A nanobody against a Providencia filamentous hemagglutinin domain protein

We began with a nanobody modelled against a filamentous hemagglutinin N-terminal domain-containing protein from Providencia. Every structure and every effect on binding came from a prediction model's assessment, and none was measured.

The target sequence was: MILNEINSNSATTLNGMIEVAGGKAQVIVANASGITCNNCGFINTNRTTLTTGKVELANEGSIANYNVQQGKIAINGRLDTNSPTDLIARSVAINGI

The starting nanobody, numbered sequentially rather than by an antibody scheme, was: QVQLVESGGGLVQPGGSLRLSCAASRSISDLDEVGWYRQAPGKERESVASHLSELLLRYADSVKGRFTISRDNAKNTVYLQMNSLKPEDTAVYYCTTYRYEDDERSWGQGTQVTVSS

Computed backbone of the complex, before any changes:
């Protein structure tokens, strides 16, 4: 599991292809300030999660909860992935293909 | 603030290769994002390739499959291997870093890459 938890006042913008180096892994991108995908994609993932929630881990290191308080996810154009993909926010906008 | 020094630019023929280096003034293990942008004359600076984390890489569509980003944590150095270079790749290449804790982005001074016959 690769957890990319962003503590910023600015939303994360994802452009282009995002690749896991080495072995296939679950990827989580978390930013409470928002996430925007502008024709983005994921390669070499077994599960992809985009969330505006804070990630809460269980004692064994698995995901216990996503605590979503604010922020939006926007998908502008293509989200290209070959694995199960979660979008977890109070607001998700899907704009075009 | 992180100081960044790029090297490895130059003149190369189409189809050629170059390897860019970026030396950082602090441990790149302490940085959240490290990567490369480029700017051609009269154009806006654009993202090329980044480590979003040590194992999470981002490539622009225009360079995917031709460029490879890598890092050497012991040397505090980020690399960009550029293969199958095209005239459209001609630009000043900038190393950049970001640290979430400080909300701070740093830029190098750039290295010129020219792809021409």
């Amino acid at each position: 599991m690769i957890l990319n938890e962003i503590n910023s006042n600015s939303a994360t913008t994802l452009n282009g292809m995002i690749e896991v180096a080495g072995g296939k892994a679950q990827v989580i991108v978390a930013n409470a300030s928002g996430i925007t995908c502008n024709n983005c994609g994921f390669i070499n993932t077994n599960r992809t999660t985009l969330t505006t929630g804070k990630v809460e881990l269980a004692n064994e290191g698995s995901i216990a909860n996503y605590n979503v308080q604010q922020g939006k996810i926007a998908i502008n154009g293509r989200l290209d992935t070959n694995s199960p993909t979660d979008l977890i926010a109070r607001s998700v906008a899907i704009n075009g293909i | 603030q992180v100081q960044l020094v790029e090297s490895g630019g130059g003149l190369v023929q189409p189809g050629g290769s170059l390897r860019l280096s970026c030396a950082a003034s602090r441990s790149i293990s302490d940085l959240d994002e490290v990567g490369w942008y480029r700017q051609a004359p009269g154009k806006e600076r654009e993202s090329v390739a980044s480590h979003l984390s040590e194992l999470l890489l981002r490539y622009a569509d225009s360079v995917k499959g031709r460029f490879t980003i890598s890092r050497d944590n012991a040397k505090n150095t980020v690399y960009l291997q550029m293969n199958s270079l095209k005239p459209e790749d001609t630009a000043v290449y900038y190393c950049t870093t970001y640290r979430y804790e400080d909300d701070e982005r740093s830029w190098g001074q750039g290295t010129q890459v020219t792809v021409s016959s």

Its CDR2 loop lay along a target strand, with binder Leu55, Leu57 and Tyr59 forming backbone hydrogen bonds to target Ala21, Glu19 and Met17, respectively. Binder Leu52, Leu56 and Arg58 gathered around target Ile18. Framework Lys64 formed a salt bridge with target Glu19, and Tyr100 in CDR3 rested on target Ile6. This design was our first lead, and all edits were made in the binder.

The first candidate carried p.Leu55Ile and p.Leu57Val. Both leucines belonged to the backbone pairing, and Leu57 also leaned on target Ala21. Predicted binding after these edits was much weaker. The model could no longer place the nanobody reliably. Isoleucine and valine branch right beside the backbone and may have fitted this stretch poorly, though neither was tested alone.

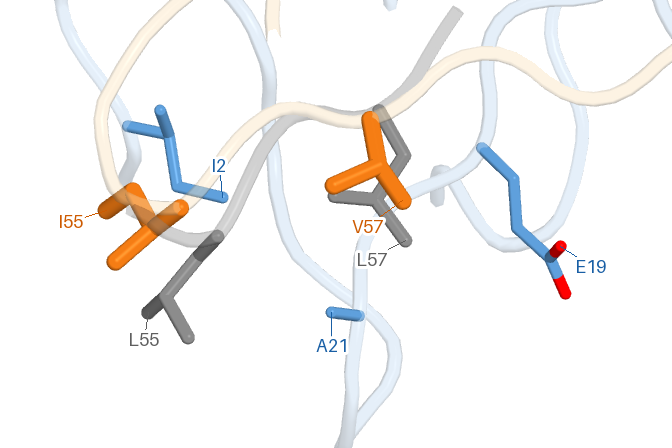
Edits p.Leu57Val and p.Leu55Ile near target Ile2, Glu19 and Ala21, with old side chains gray, new ones orange and target residues blue. In every panel, a dashed line is a polar contact in that particular model; some don't hold up in repeat predictions, and the text doesn't count them.

Next came p.Glu101Pro, replacing a CDR3 glutamate that had no stable contact with the target. So, this variant versus the current lead: the variant was predicted to bind more weakly. Its pose was uncertain. Proline restricts the backbone, and in this sequence it may have favored an unhelpful loop shape.

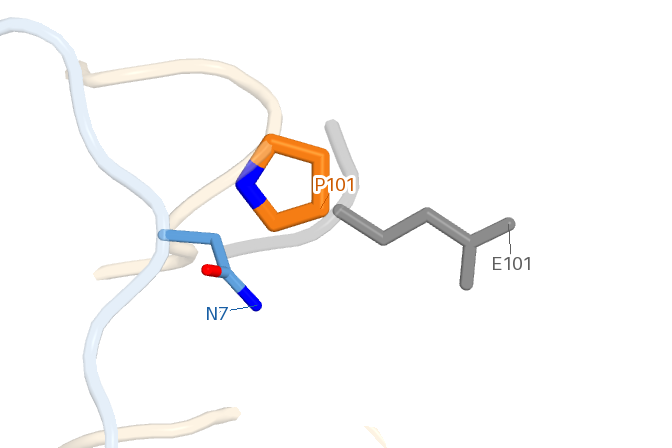
Edit p.Glu101Pro near target Asn7.

Another candidate combined p.Leu55Ser and p.Tyr59Asn, at the residues bonded to the backbone of target Ala21 and Met17. Assessed against the target, it showed a large loss in predicted affinity. No dependable binding arrangement emerged. Serine and asparagine can make the same backbone bonds, so the larger side chains may have been sheltering those bonds or supporting the strand.

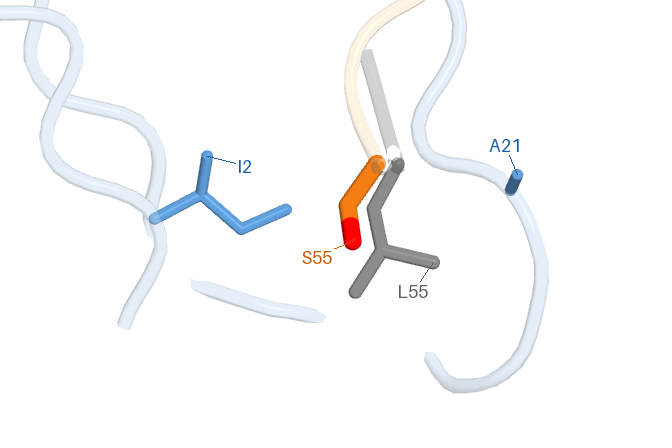
Edit p.Leu55Ser near target Ile2 and Ala21.

Then we had p.Leu57Met, p.Tyr59Leu and p.Tyr100Leu. The old residues paired with target Glu19, paired with Met17 and lay against Ile6, respectively. Relative to the current lead, the trio was predicted to be highly detrimental to binding. The complex was poorly defined. All the replacements were hydrophobic, suggesting that shape mattered as well as oiliness, but the blame could not be divided.

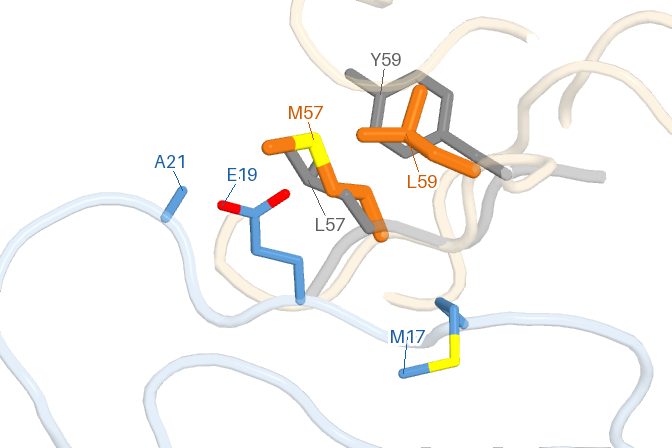
Edits p.Leu57Met and p.Tyr59Leu near target Met17, Glu19 and Ala21.

The edit p.Glu54Leu changed a CDR2 residue with no lasting hold on the target. The modelled interface afterwards was plausibly far less stable. The nanobody found no settled position, and the contacts did not explain why. Perhaps the glutamate helped shape its own loop.

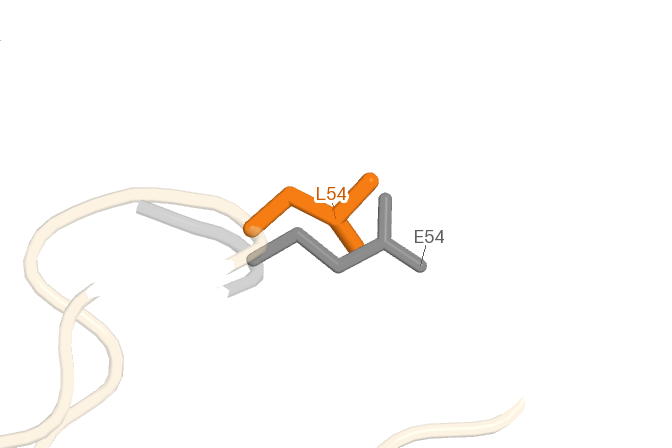
Edit p.Glu54Leu, with no target residue close enough to be drawn.

The following candidate brought together p.Leu52Ile, p.Leu56Tyr and p.Asp103Asn. Leu52 touched target Ile18, Leu56 nestled among target Asn4, Ile18 and Val27, and Asp103 only grazed target Ser8. Binding was expected to be much weaker. There was no trustworthy pose. A bulky tyrosine may have crowded the space that Leu56 filled, although the other edits could have contributed.

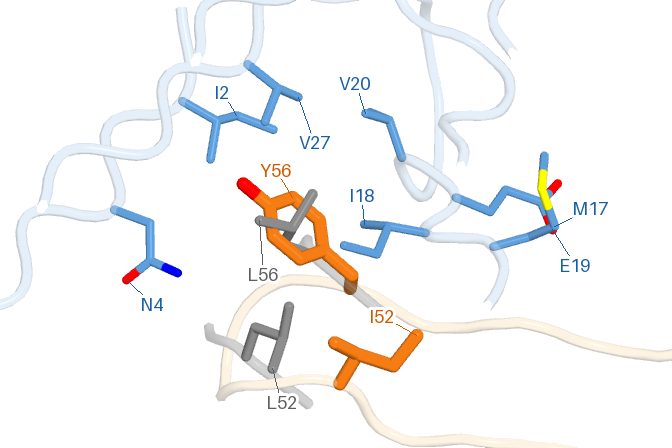
Edits p.Leu56Tyr and p.Leu52Ile, with target residues including Asn4, Ile18 and Val27.

We then saw p.Tyr98Lys, p.Arg99Lys and p.Glu101Pro together in CDR3. Tyr98 brushed target Ser8, while the other two had no persistent contact. Against the current lead, this variant was predicted to bind far more tightly, and it became the new lead. Neither lysine held the target, and Pro101 only skimmed target Asn7, Ser8 and Asn9. The gains came elsewhere: binder Tyr100 extended its packing to Asn7 and Ser8, and binder Arg58 bonded to the backbone of target Asn15. Since the proline alone had been unfavorable, one or both lysine edits were evidently needed, perhaps to let the loop settle differently.

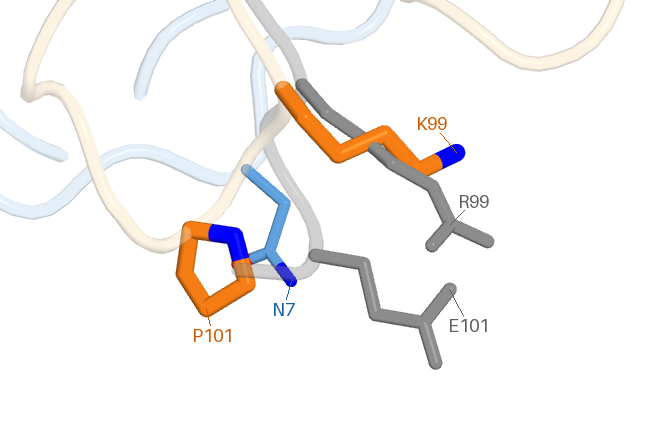
Edits p.Glu101Pro and p.Arg99Lys near target Asn7.

On that background came p.Leu57Ile, p.Tyr59Leu and p.Pro101Asp, changing the partners of target Glu19 and Met17 and the proline beside target Asn7 to Asn9. The computed result was a steep loss in affinity. The model offered no firm placement. Both the strand pairing and the CDR3 shape may have been disturbed.

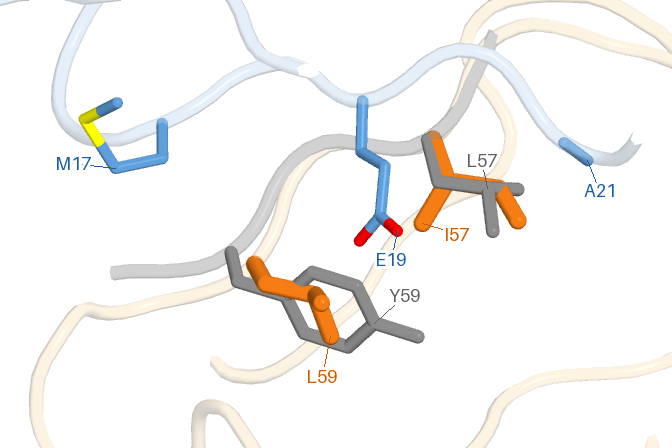
Edits p.Leu57Ile and p.Tyr59Leu near target Met17, Glu19 and Ala21.

The next pair was p.Pro101Met and p.Asp103Arg. In the current lead, Pro101 lightly touched the target loop, while Asp103 hydrogen-bonded to target Ser8, Ser10 and the backbone of Asn9. These edits were likely, by prediction, to be very harmful to binding. The pose became unreliable. A long, positive arginine probably could not replace a short hydrogen-bond acceptor, and losing the proline may also have loosened CDR3.

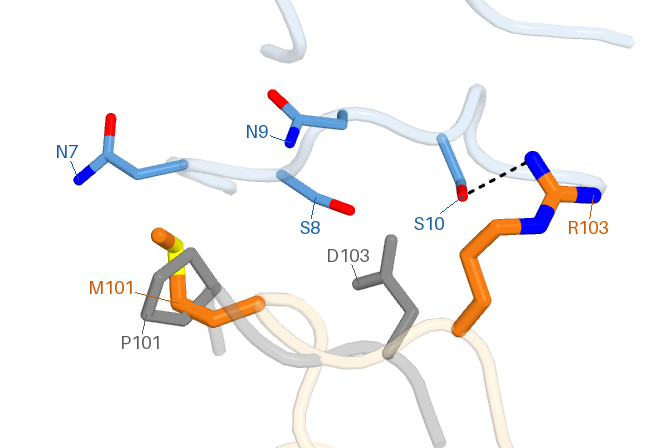
Edits p.Asp103Arg and p.Pro101Met near target Asn7, Ser8, Asn9 and Ser10.

With p.Tyr100Phe, the ring lying across target Ile6, Asn7 and Ser8 lost its hydroxyl. The modelled interface was plausibly more stable, and this candidate became the current lead. Phenylalanine kept the same packing partners, although binder Asp103 gave up its bond to target Ser10. The contacts alone did not account for the gain, but a ring without a polar tip may have been easier to bury.

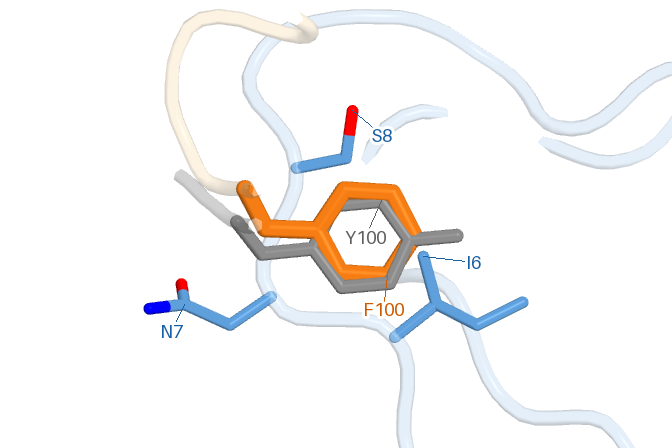
Edit p.Tyr100Phe near target Ile6, Asn7 and Ser8.

Next, p.Leu52Trp replaced a leucine that rested on target Ile18. Predicted binding after this edit was far weaker. The model could not settle on a complex. Tryptophan was probably too large for that space, and because the edit came alone, it showed that this position was sensitive.

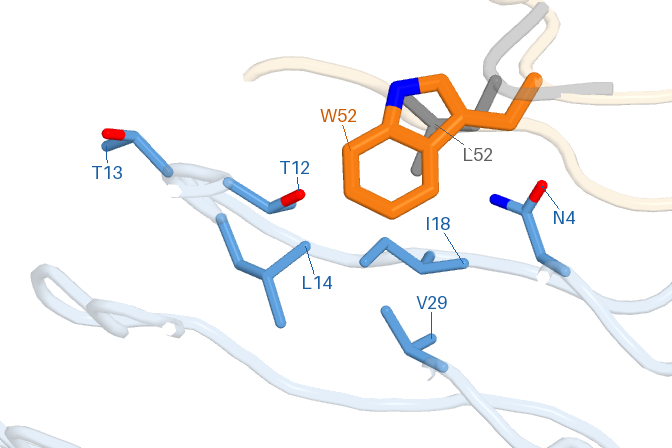
Edit p.Leu52Trp, with target residues including Leu14, Ile18 and Val29.

Another candidate paired p.Arg58Leu with p.Asp102Asn. Arg58 lay against target Asn15 and Ile18 and hydrogen-bonded to Asn15, including its backbone, while Asp102 bonded to target Asn9. So, this variant versus the current lead: the variant was predicted to bind more tightly, and it took over as lead. Leu58 exchanged the Asn15 contacts for packing on target Leu14 and kept Ile18, while Asn102 preserved the bond to Asn9. Extending the hydrophobic patch may have outweighed the lost hydrogen bonding, though removing the charge at 102 could also have helped.

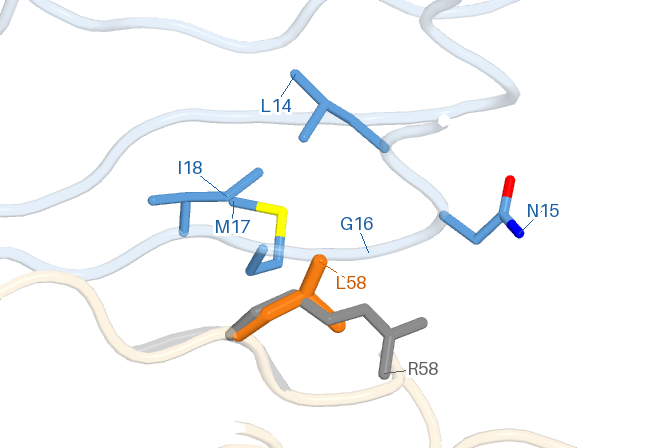
Edit p.Arg58Leu, with target residues including Leu14, Asn15 and Ile18.

Then came p.Leu56Pro and p.Leu58Asp. Leu56 now sat among target Ile2, Asn4, Ile18, Val20 and Val27, with Leu58 on Leu14 and Ile18. This variant showed a large drop in computed affinity. No credible pose remained. Proline tends to break strands, and aspartate would put a charge against hydrophobic side chains, so either could have been responsible.

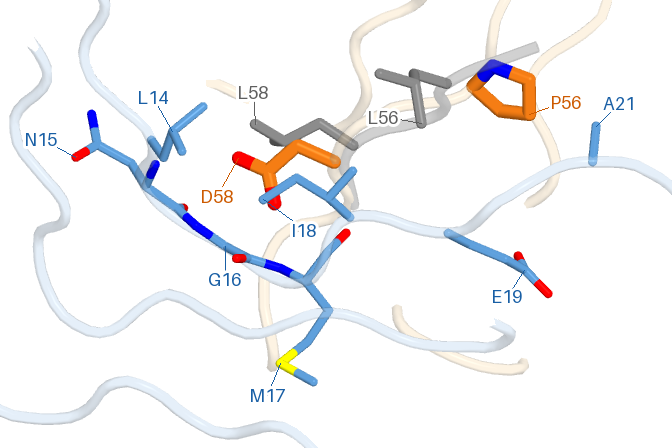
Edits p.Leu56Pro and p.Leu58Asp, laid onto the earlier design's pose, with target residues including Leu14 and Ile18.

We next had p.Leu55Tyr, p.Asn102Leu and p.Asp103Glu. Leu55 touched target Ile2 and paired with Ala21, while Asn102 and Asp103 bonded to target Asn9 and Ser8, respectively. Relative to the current lead, the set was predicted to be strongly detrimental. Tyr55 kept the leucine's contacts, but Leu102 and Glu103 had no stable partners. Binder Pro101 also lost a backbone bond it had been making to target Asn9, and Lys64 lost its packing on target Ile43. That pointed toward CDR3, where leucine offered no side-chain hydrogen bond and glutamate may have been too long.

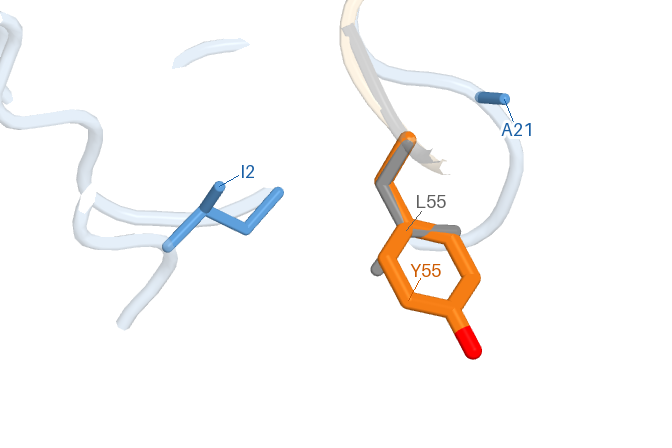
Edit p.Leu55Tyr near target Ile2 and Ala21.

The edits p.Leu57Lys and p.Asp103Glu changed the leucine that paired with target Glu19 and leaned on Ala21, and the aspartate bonded to Ser8. The predicted interface was plausibly much less stable. Lys57 retained the backbone bond, but lost the Ala21 packing and formed no salt bridge with Glu19. Glu103 again failed to engage, suggesting that the right charge was of little use at the wrong length.

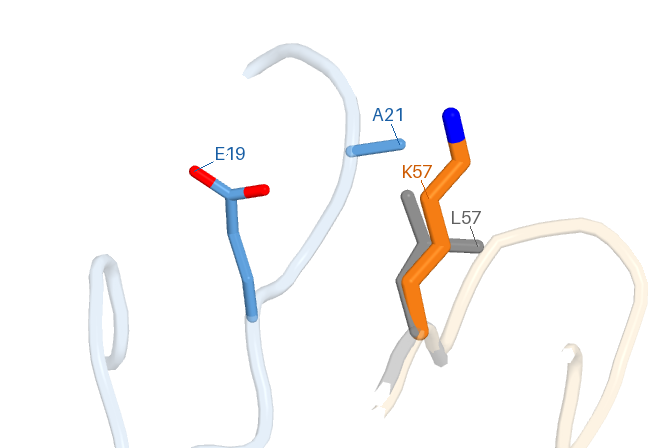
Edit p.Leu57Lys near target Glu19 and Ala21.

Another pair, p.Leu57Phe and p.Pro101Asn, altered the leucine beside target Glu19 and Ala21 and the proline whose backbone bonded to target Asn9. Binding after these edits was predicted to be much weaker. The placement was again uncertain. The ring may have fitted poorly over Ala21, or CDR3 may have needed the proline's stiffness.

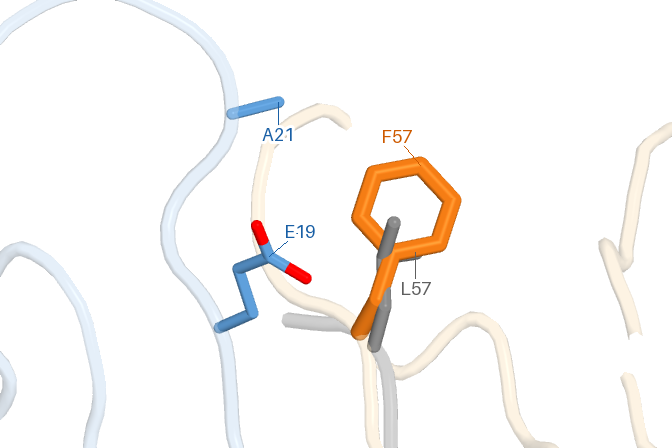
Edit p.Leu57Phe near target Glu19 and Ala21.

The best design overall therefore carried p.Arg58Leu, p.Tyr98Lys, p.Arg99Lys, p.Tyr100Phe, p.Glu101Pro and p.Asp102Asn. It had a confidently modelled interface and was predicted to bind far better than the starting nanobody.

Its sequence was: QVQLVESGGGLVQPGGSLRLSCAASRSISDLDEVGWYRQAPGKERESVASHLSELLLLYADSVKGRFTISRDNAKNTVYLQMNSLKPEDTAVYYCTTKKFPNDERSWGQGTQVTVSS

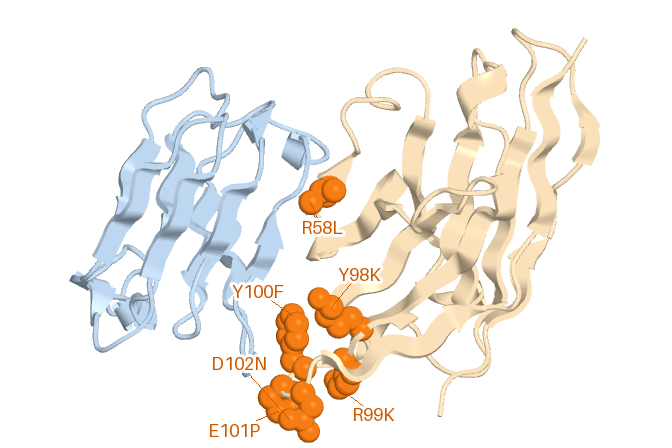
The whole final complex, with the target pale blue, the binder pale orange and side chains that differ from the start as orange spheres.

So what did this target want? The predictions favored backbone pairing from binder Leu55, Leu57 and Tyr59 to target Ala21, Glu19 and Met17, with leucines at binder positions 52, 56 and 58 covering the hydrophobic patch around target Ile18. Binder Lys64 supplied a positive partner for target Glu19, though it was never varied.

At the target loop from Ile6 to Asn9, they favored phenylalanine at binder position 100, proline at 101 when accompanied by the lysines at 98 and 99, and short hydrogen-bonding side chains, Asn102 and Asp103, facing target Asn9 and Ser8.

They argued against tryptophan at binder position 52 and leucine at 54, each tested alone. With less certainty, because the edits came in groups, they also discouraged replacing Leu55, Leu56, Leu57 or Tyr59, putting an acid at 58, removing the established proline at 101, making 102 hydrophobic or lengthening the side chain at 103.